# Fitting a minibinder to a helical face of a DUF2383 protein

This site asks a binder to cover a stretch of small, mostly nonpolar side chains while also accommodating the aromatic rings and positive charges around it. Alanine and glycine offer little surface to grip, and charged groups are costly to bury without a partner. The target is a DUF2383 domain-containing protein from Rhodospirillales, and the binder is a 64-residue, three-helix minibinder. All structures and binding effects described here are computed predictions, not measurements.

Target sequence: MTEQPDTASLLAELVDLLQLEYDALPVYSLAISALKRSDHRDALAAFRDDHQRHVDALTPLIRDLGGIPLPLPHLPTGLFKLAVQAAALPGGDRAILLAFKSNEWQSRAKYGRHAGRPHAPQVAELLSRHAADESRHYAWVCGALEEMRTGTDTLTGAAFDLFARIHGTNADLVEAAGRAALEATVRMTRAA

Starting binder: SKKELEKLFKVMDKMLKDKDDDNTVEAFELHDDLMSSDDVSEDEKEGLFKMMGKFSIKFLKAKQ

The predicted pose of the binder on its target:
Amino acid sequence: MTEQPDTASLLAELVDLLQLEYDALPVYSLAISALKRSDHRDALAAFRDDHQRHVDALTPLIRDLGGIPLPLPHLPTGLFKLAVQAAALPGGDRAILLAFKSNEWQSRAKYGRHAGRPHAPQVAELLSRHAADESRHYAWVCGALEEMRTGTDTLTGAAFDLFARIHGTNADLVEAAGRAALEATVRMTRAA
Amino acid sequence: SKKELEKLFKVMDKMLKDKDDDNTVEAFELHDDLMSSDDVSEDEKEGLFKMMGKFSIKFLKAKQ
């Protein structure tokens, strides 16, 4: 059974989350600068604003708890994230969004874990809000990637996301649907 | 899975040797498949992410 963390443990968690936010900011700026579709740029710009708001919320909280809010990325992890994003640029918007999705993995996983633990109300509200933002970013990028793969609008991506929620961890059904769509596309390509 | 990882390494090698942008998309498709898999543990995802980071630095240096 998970107990509320003591102040030292909480501070370590919050500083780690703050550094994850600082890891992300230059990665977003690079991706935005290279994305060709304006709807993709606009979405990531809004998400970057969310991460700036996360920094602005974490900073005074860490200070009020007696910690030092380090305004620095992790090293070398922050550099790796930036390099991964830069390596994707030749692949256009699809590769850029795939790299973005993979770069968000740590932040989404860590916010999800911390928000699932009991905390004092102020901390719980902050972690829940930031975890919800990470989930929303992830859902958007999954929908955008699915729309690009099938050539359909974001409705297909939204349906895919809803389907996965209904089934929880039933990845086999989702994978089978994706495989069937891929096979149909390959057959049509070969017949042409 | 081990097959997907081996395929990723092959495509990454092609990225270093070939300027075909299709290899970039394929590499990141494979990377995403592995990072999204429930069959890959969090420790394995951490290792995969670090490996991609080191490869990306190598790739960017080769492009200069």

Each round makes its changes on the running best, which is initially the starting binder. Changes always refer to binder residues, and target residues are identified as such.

## Helix 2 and the alanine-rich patch

Round 1 makes V25E and F28Q. V25 rests against target G91 and R94, while F28 lies among target V84, A87, A88, L98 and A99. The result is a large predicted loss, and the starting binder stays. The variant cannot be placed reliably on the target. Putting polar groups against a mostly nonpolar patch is the likely cost, though the two changes cannot be separated.

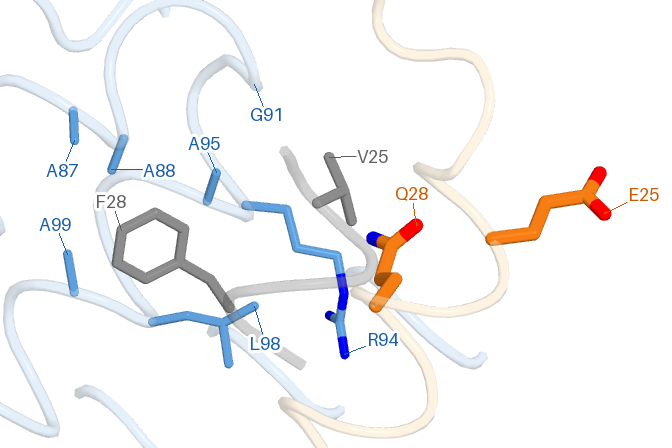
F28Q and V25E overlaid on the earlier pose near target A87, A88, G91, R94 and L98, with old side chains gray, new ones orange and target residues blue. These views use one predicted model apiece and draw its polar contacts as dashes; the text goes by what most predictions agree on, which may be fewer bonds.

Round 2 pairs D21S with F59Y. D21, on helix 2, touches target P90, and F59, on helix 3, touches target A87. This brings a predicted gain, and both changes enter the running best. S21 only grazes target P90 and G91, while Y59 keeps the alanine contact. The pose shifts, bringing binder E46 against target W105 and binder F49 against target W105 and Q106. The benefit may come from this reseating, but neither change can be credited alone.

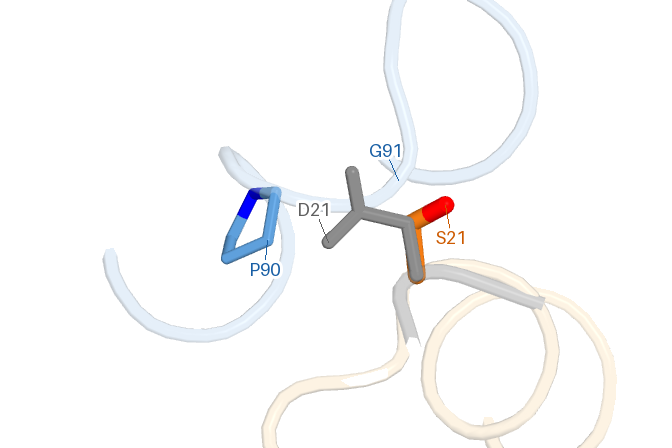
D21S beside target P90 and G91.

Round 3 combines F28N, S36H and E46K. F28 occupies the nonpolar patch, S36 skims target K101 and Y138, and E46 leans on target W105. A large predicted loss follows, so none is kept. No dependable pose emerges. Asparagine is probably too short and polar to replace the phenyl ring, although the other changes may contribute.

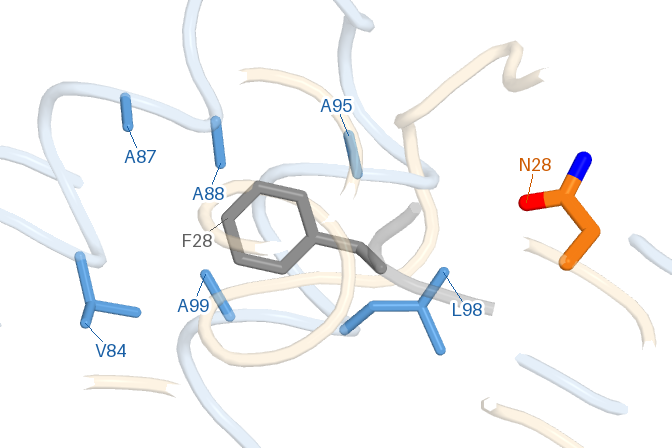
F28N overlaid on the earlier pose among target V84, A87, A88, L98 and A99.

## Helix 3 and its neighbours on helix 2

Round 4 introduces E29D, E46R and S56E. E29 forms a salt bridge with target R94 and touches target L98, E46 meets target W105, and S56 sits against target A83 and V84. The predicted loss is large, and the running best stands. The binding geometry is uncertain. Glutamate at 56 plausibly forces bulk and charge into a close nonpolar contact, and the shorter aspartate at 29 may struggle to reach the arginine.

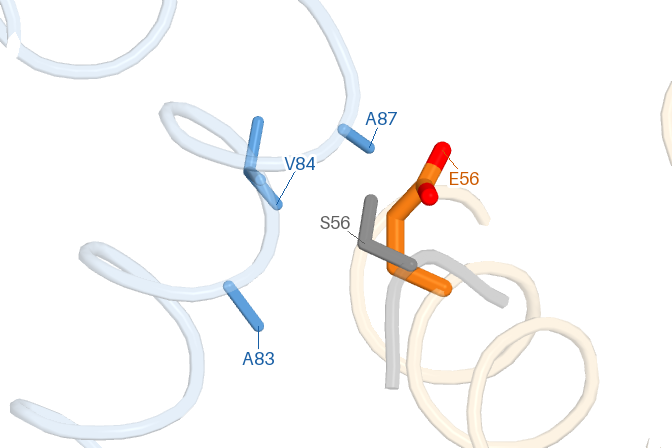
S56E next to target A83, V84 and A87.

Round 5 tries K45R and K54H, where the lysines lie against target W105 and F80, respectively. The pair gives a predicted loss and is dropped. Both new side chains keep those aromatic partners, but binder F49 leaves target W105 and Q106 and picks up target F80. That trade may be unfavorable, since it gives up contacts acquired in round 2.

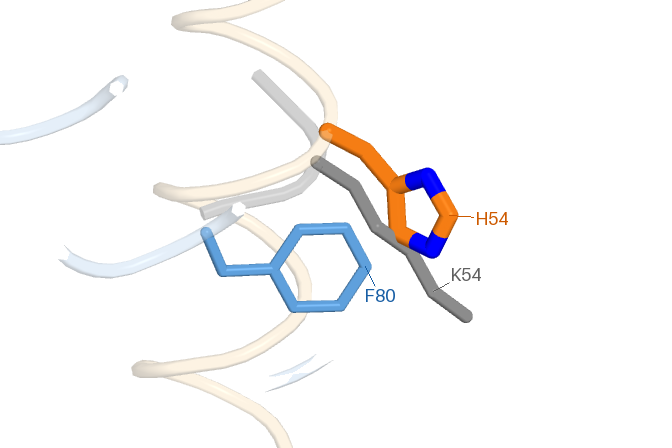
K54H beside target F80.

Round 6 makes V25F, K45L and Y59G. V25 touches target G91, K45 touches target W105, and Y59 covers target A87. The variant is discarded after a large predicted loss. With no trustworthy pose, explanations are tentative. Phenylalanine may be too bulky for the close approach to the target's glycine, while glycine at 59 removes a ring and tends to destabilize a helix.

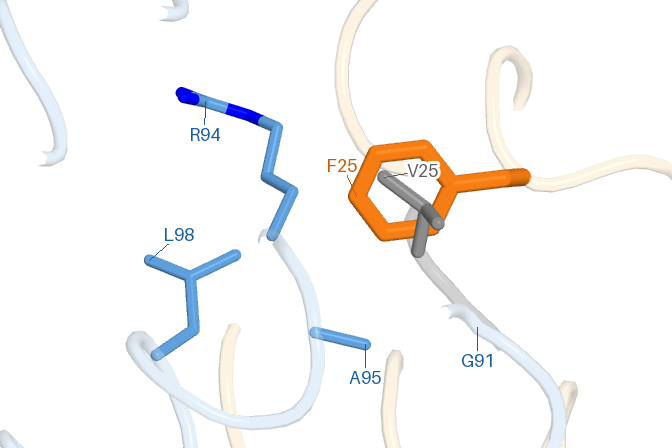
V25F overlaid on the earlier pose near target G91, R94, A95 and L98.

Round 7 brings together F28E, E29W and I57V. F28 fills the patch between target V84 and L98, E29 pairs with target R94, and I57 contacts target F80. Here too there is a large predicted loss, and nothing carries forward. The model finds no convincing arrangement for the complex. The likely problems are a carboxylate facing nonpolar surface at 28 and the removal of the arginine's charged partner at 29.

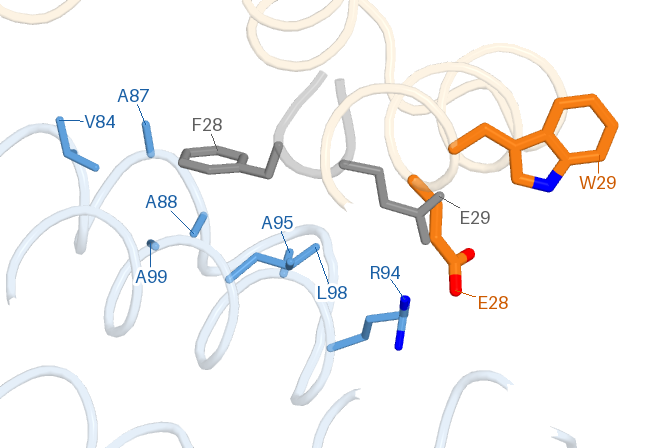
F28E and E29W overlaid on the earlier pose near target V84, A87, A88, R94 and L98.

Round 8 changes helix 3 with F49W, K54E and I57V. F49 touches target T77, K81, W105 and Q106, while K54 and I57 both meet target F80. The outcome is a predicted gain, and all three join the running best.

W49 retains the old ring's partners, adds target F80 and forms a hydrogen bond to the backbone of target S102. E54 and V57 stay on target F80, and V57 also reaches target L79. Elsewhere, binder S21 and E29 settle against target P90 and R94, and binder S36 hydrogen-bonds to target K101. Binder H31, E42 and E46 lose their respective links to target S102, R113 and W105. Tryptophan's larger ring and NH donor offer a plausible explanation, though this round alone does not isolate it.

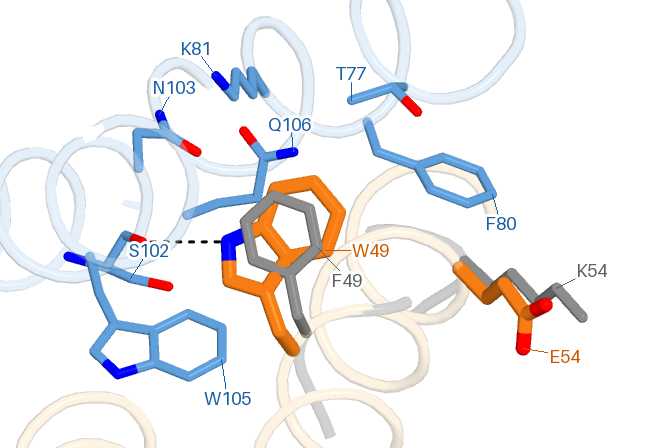
F49W and K54E with target T77, F80, K81, S102, W105 and Q106.

## Helix 1 and the start of helix 2

Round 9 tests K3E, in helix 1, and D20S, in the following loop. Neither original residue holds a steady contact with the target. A predicted loss results, leaving the running best in place. The replacements make no lasting contact either. Binder M15 gains target A87, S21 swaps its packing on target P90 for a hydrogen bond to that residue's backbone, and E29 loses its packing against target R94. These indirect shifts do not clearly explain the result.

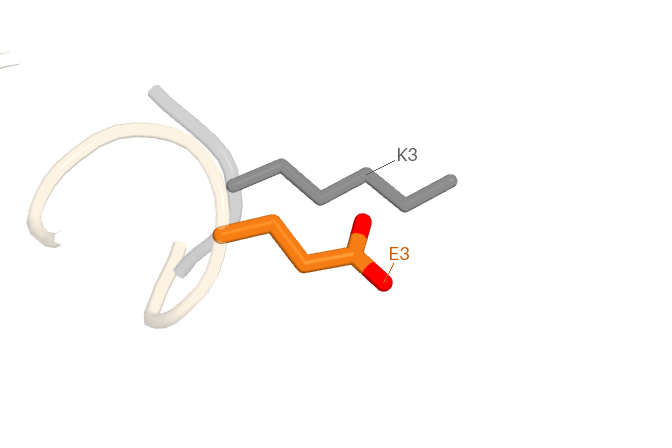
K3E, with no target residue near enough to be drawn.

Round 10 makes T24V and V25L. T24 lies against target A88 and G91, and V25 shares the glycine. Predicted binding is essentially unchanged, and the pair is not adopted. V24 keeps the threonine's contacts, while L25 moves to target R94 and A95. This edge appears to tolerate modest aliphatic substitutions without rewarding the extra hydrophobicity.

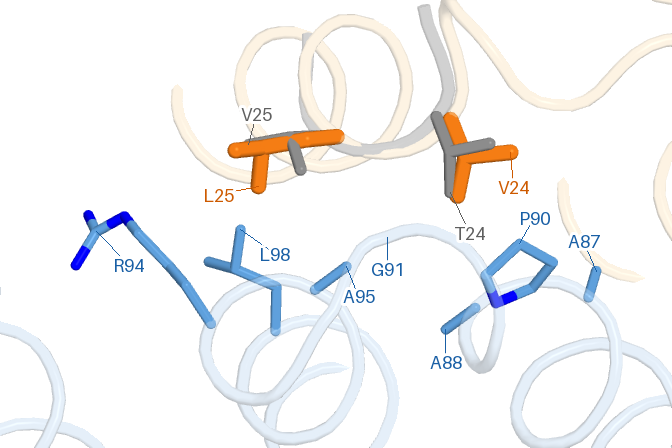
T24V and V25L near target A88, G91, R94 and A95.

## The aromatic contacts and their surroundings

Round 11 restores three starting residues through W49F, E54K and Y59F. W49 spans the target from T77 and F80 to W105 and bonds to the target S102 backbone, E54 touches target F80, and Y59 touches target A87. The reversal produces a predicted loss and is set aside. K54 and F59 keep the same partners, but F49 lacks the backbone bond and the contacts with target T77 and F80. Binder H31 regains its bond to target S102, while contacts with target L79, R94 and K101 thin out. Position 49 is the likeliest cause.

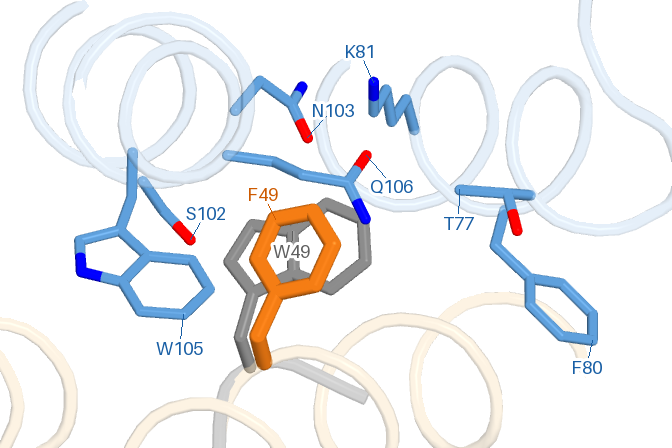
W49F among target T77, F80, K81, S102, W105 and Q106.

Round 12 combines S21R and L60A. S21 sits on target P90, and L60 covers target A83 and A86. This is a predicted loss, so both originals stay. R21 touches target P90 and G91, and binder H31 bonds to target S102, but A60 has no stable contact. Alanine probably cannot reach the small side chains that leucine covers, although a cost from the arginine remains possible.

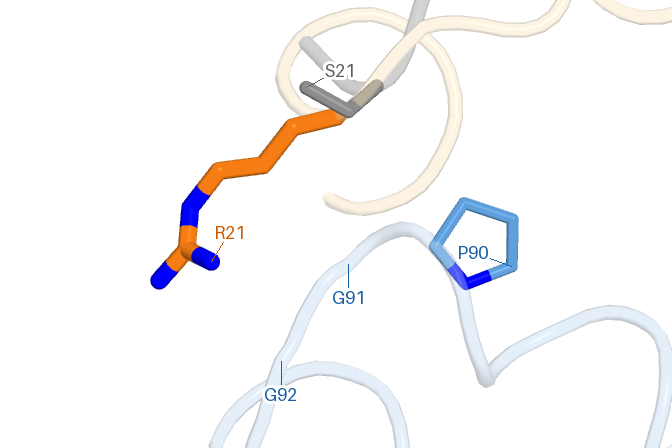
S21R beside target P90, G91 and G92.

Round 13 applies F28V, H31M and K50E. F28 is seated in the nonpolar patch, whereas H31 and K50 only brush target S102 and F80, respectively. The set incurs a large predicted loss and is not retained. Its placement on the target is unresolved. Valine is nonpolar but smaller than phenylalanine and less suited to a helix, suggesting that hydrophobicity alone may not suffice at 28.

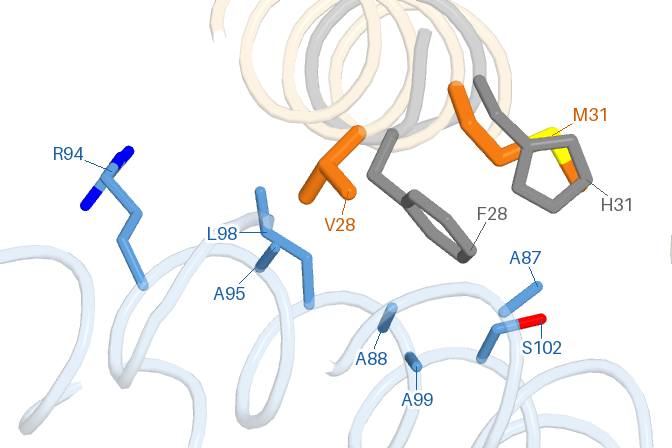
F28V and H31M overlaid on the earlier pose near target A87, A88, L98, A99 and S102.

Round 14 makes E54K and V57I. E54 contacts target F80, and V57 contacts target L79 and F80. The prediction stays about level, so the running best keeps E54 and V57. The restored residues touch the same partners. Because this undoes two of the round 8 changes at no evident cost, it points to F49W as the source of that predicted gain.

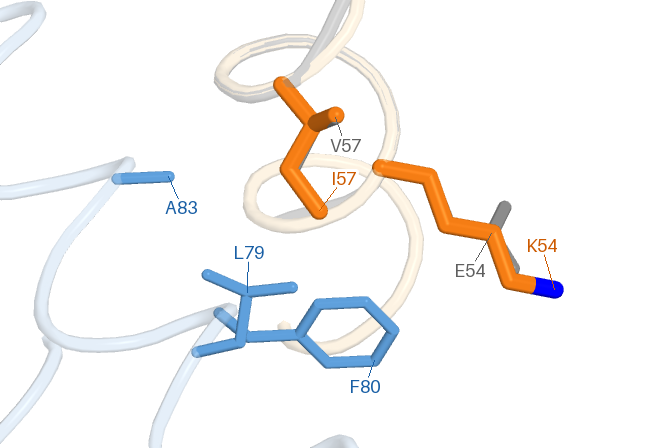
V57I and E54K near target L79, F80 and A83, with the earlier binder overlaid on the new pose.

Round 15 pairs K2E with W49F. K2 has no persistent target contact, while W49 holds its broad packing and its bond to the target S102 backbone. The changes lead to a predicted loss and are left behind. E2 stays off the interface, and F49 keeps only target K81, W105 and Q106. Binder H31 and E46 regain target S102 and W105, while E29 and V57 lose packing on target R94 and L79. The pattern again suggests a preference for tryptophan, though round 9 warns that distant changes can matter.

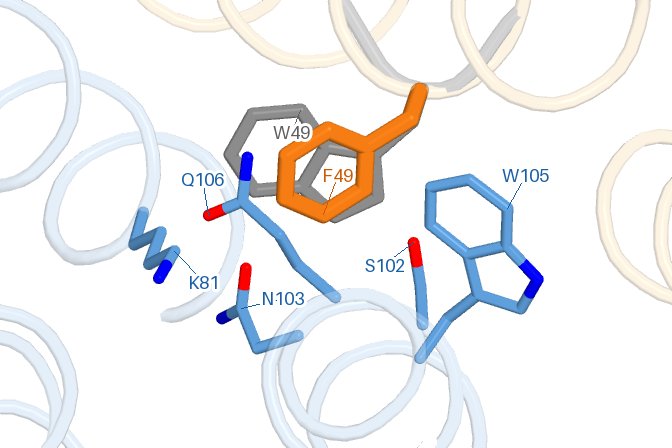
W49F near target K81, S102, W105 and Q106, with the earlier binder overlaid on the new pose.

## The edge by target K101 and W105

Round 16 tries S36D and M52L. S36 hydrogen-bonds to target K101, and M52 makes glancing contact with target V84. There is neither a clear predicted gain nor a loss, and the running best holds. D36 forms a salt bridge with the lysine and L52 sits against the valine, while binder V57 loses target L79. The new bridge may add little because binder D32 already pairs with that lysine, and ion pairs must compete with water.

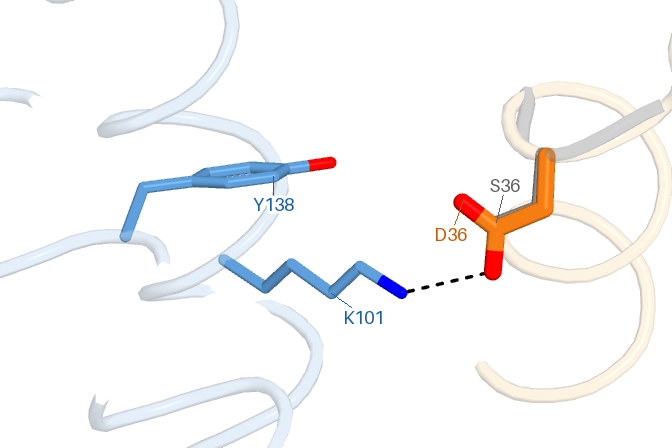
S36D beside target K101 and Y138, with the earlier binder overlaid on the new pose.

Round 17 makes M15A and M35L. M15, on helix 1, just reaches target A87, and M35 rests on target W105. Both methionines stay, as the variant shows a predicted loss. L35 still meets the tryptophan, but A15 has no steady contact. Binder M52 and L60 gain target V84 and A87, while S21 and T24 lose their hold on target A88, P90 and G91. Shortening residue 15 may remove support for the start of helix 2, though the two changes are not tested separately.

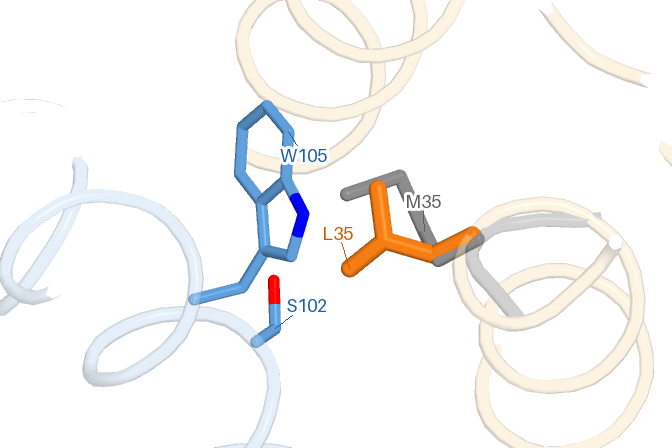
M35L near target S102 and W105, with the earlier binder overlaid on the new pose.

## The whole interface

The overall best is the round 8 design, which carries D21S, F49W, K54E, I57V and F59Y and shows a large predicted gain over the start. Its interface is modelled with confidence.

Final binder: SKKELEKLFKVMDKMLKDKDSDNTVEAFELHDDLMSSDDVSEDEKEGLWKMMGEFSVKYLKAKQ

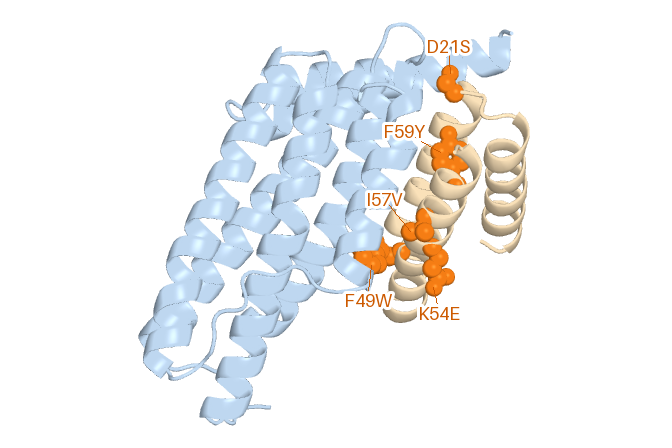
The final complex, with the target pale blue, the binder pale orange and side chains that differ from the start as orange spheres.

The predictions favor two aromatic anchors on the binder. Phenylalanine at 28 covers target V84, A87, A88, L98 and A99. Every variant replacing it suffers a large predicted loss, although each also carries other changes. Tryptophan at 49 reaches both target F80 and W105 and donates a hydrogen bond to the target S102 backbone.

Around these anchors, the favored design keeps compact side chains at 21, 24, 25 and 56, and uses the longer Y59 and L60 to cover the target's alanines. Binder M35 and K45 lie against target W105, and acidic residues at 29 and 32 pair with target R94 and K101. There appears to be room for glutamate or lysine at 54, valine or isoleucine at 57, and modest substitutions at 24, 25, 36 and 52.

With the caution that these changes come in combinations, the predictions argue against polar or smaller residues at 28, phenylalanine at 49, a bulky ring at 25, a long charged side chain at 56, and trimming 15, 59 or 60 down to alanine or glycine.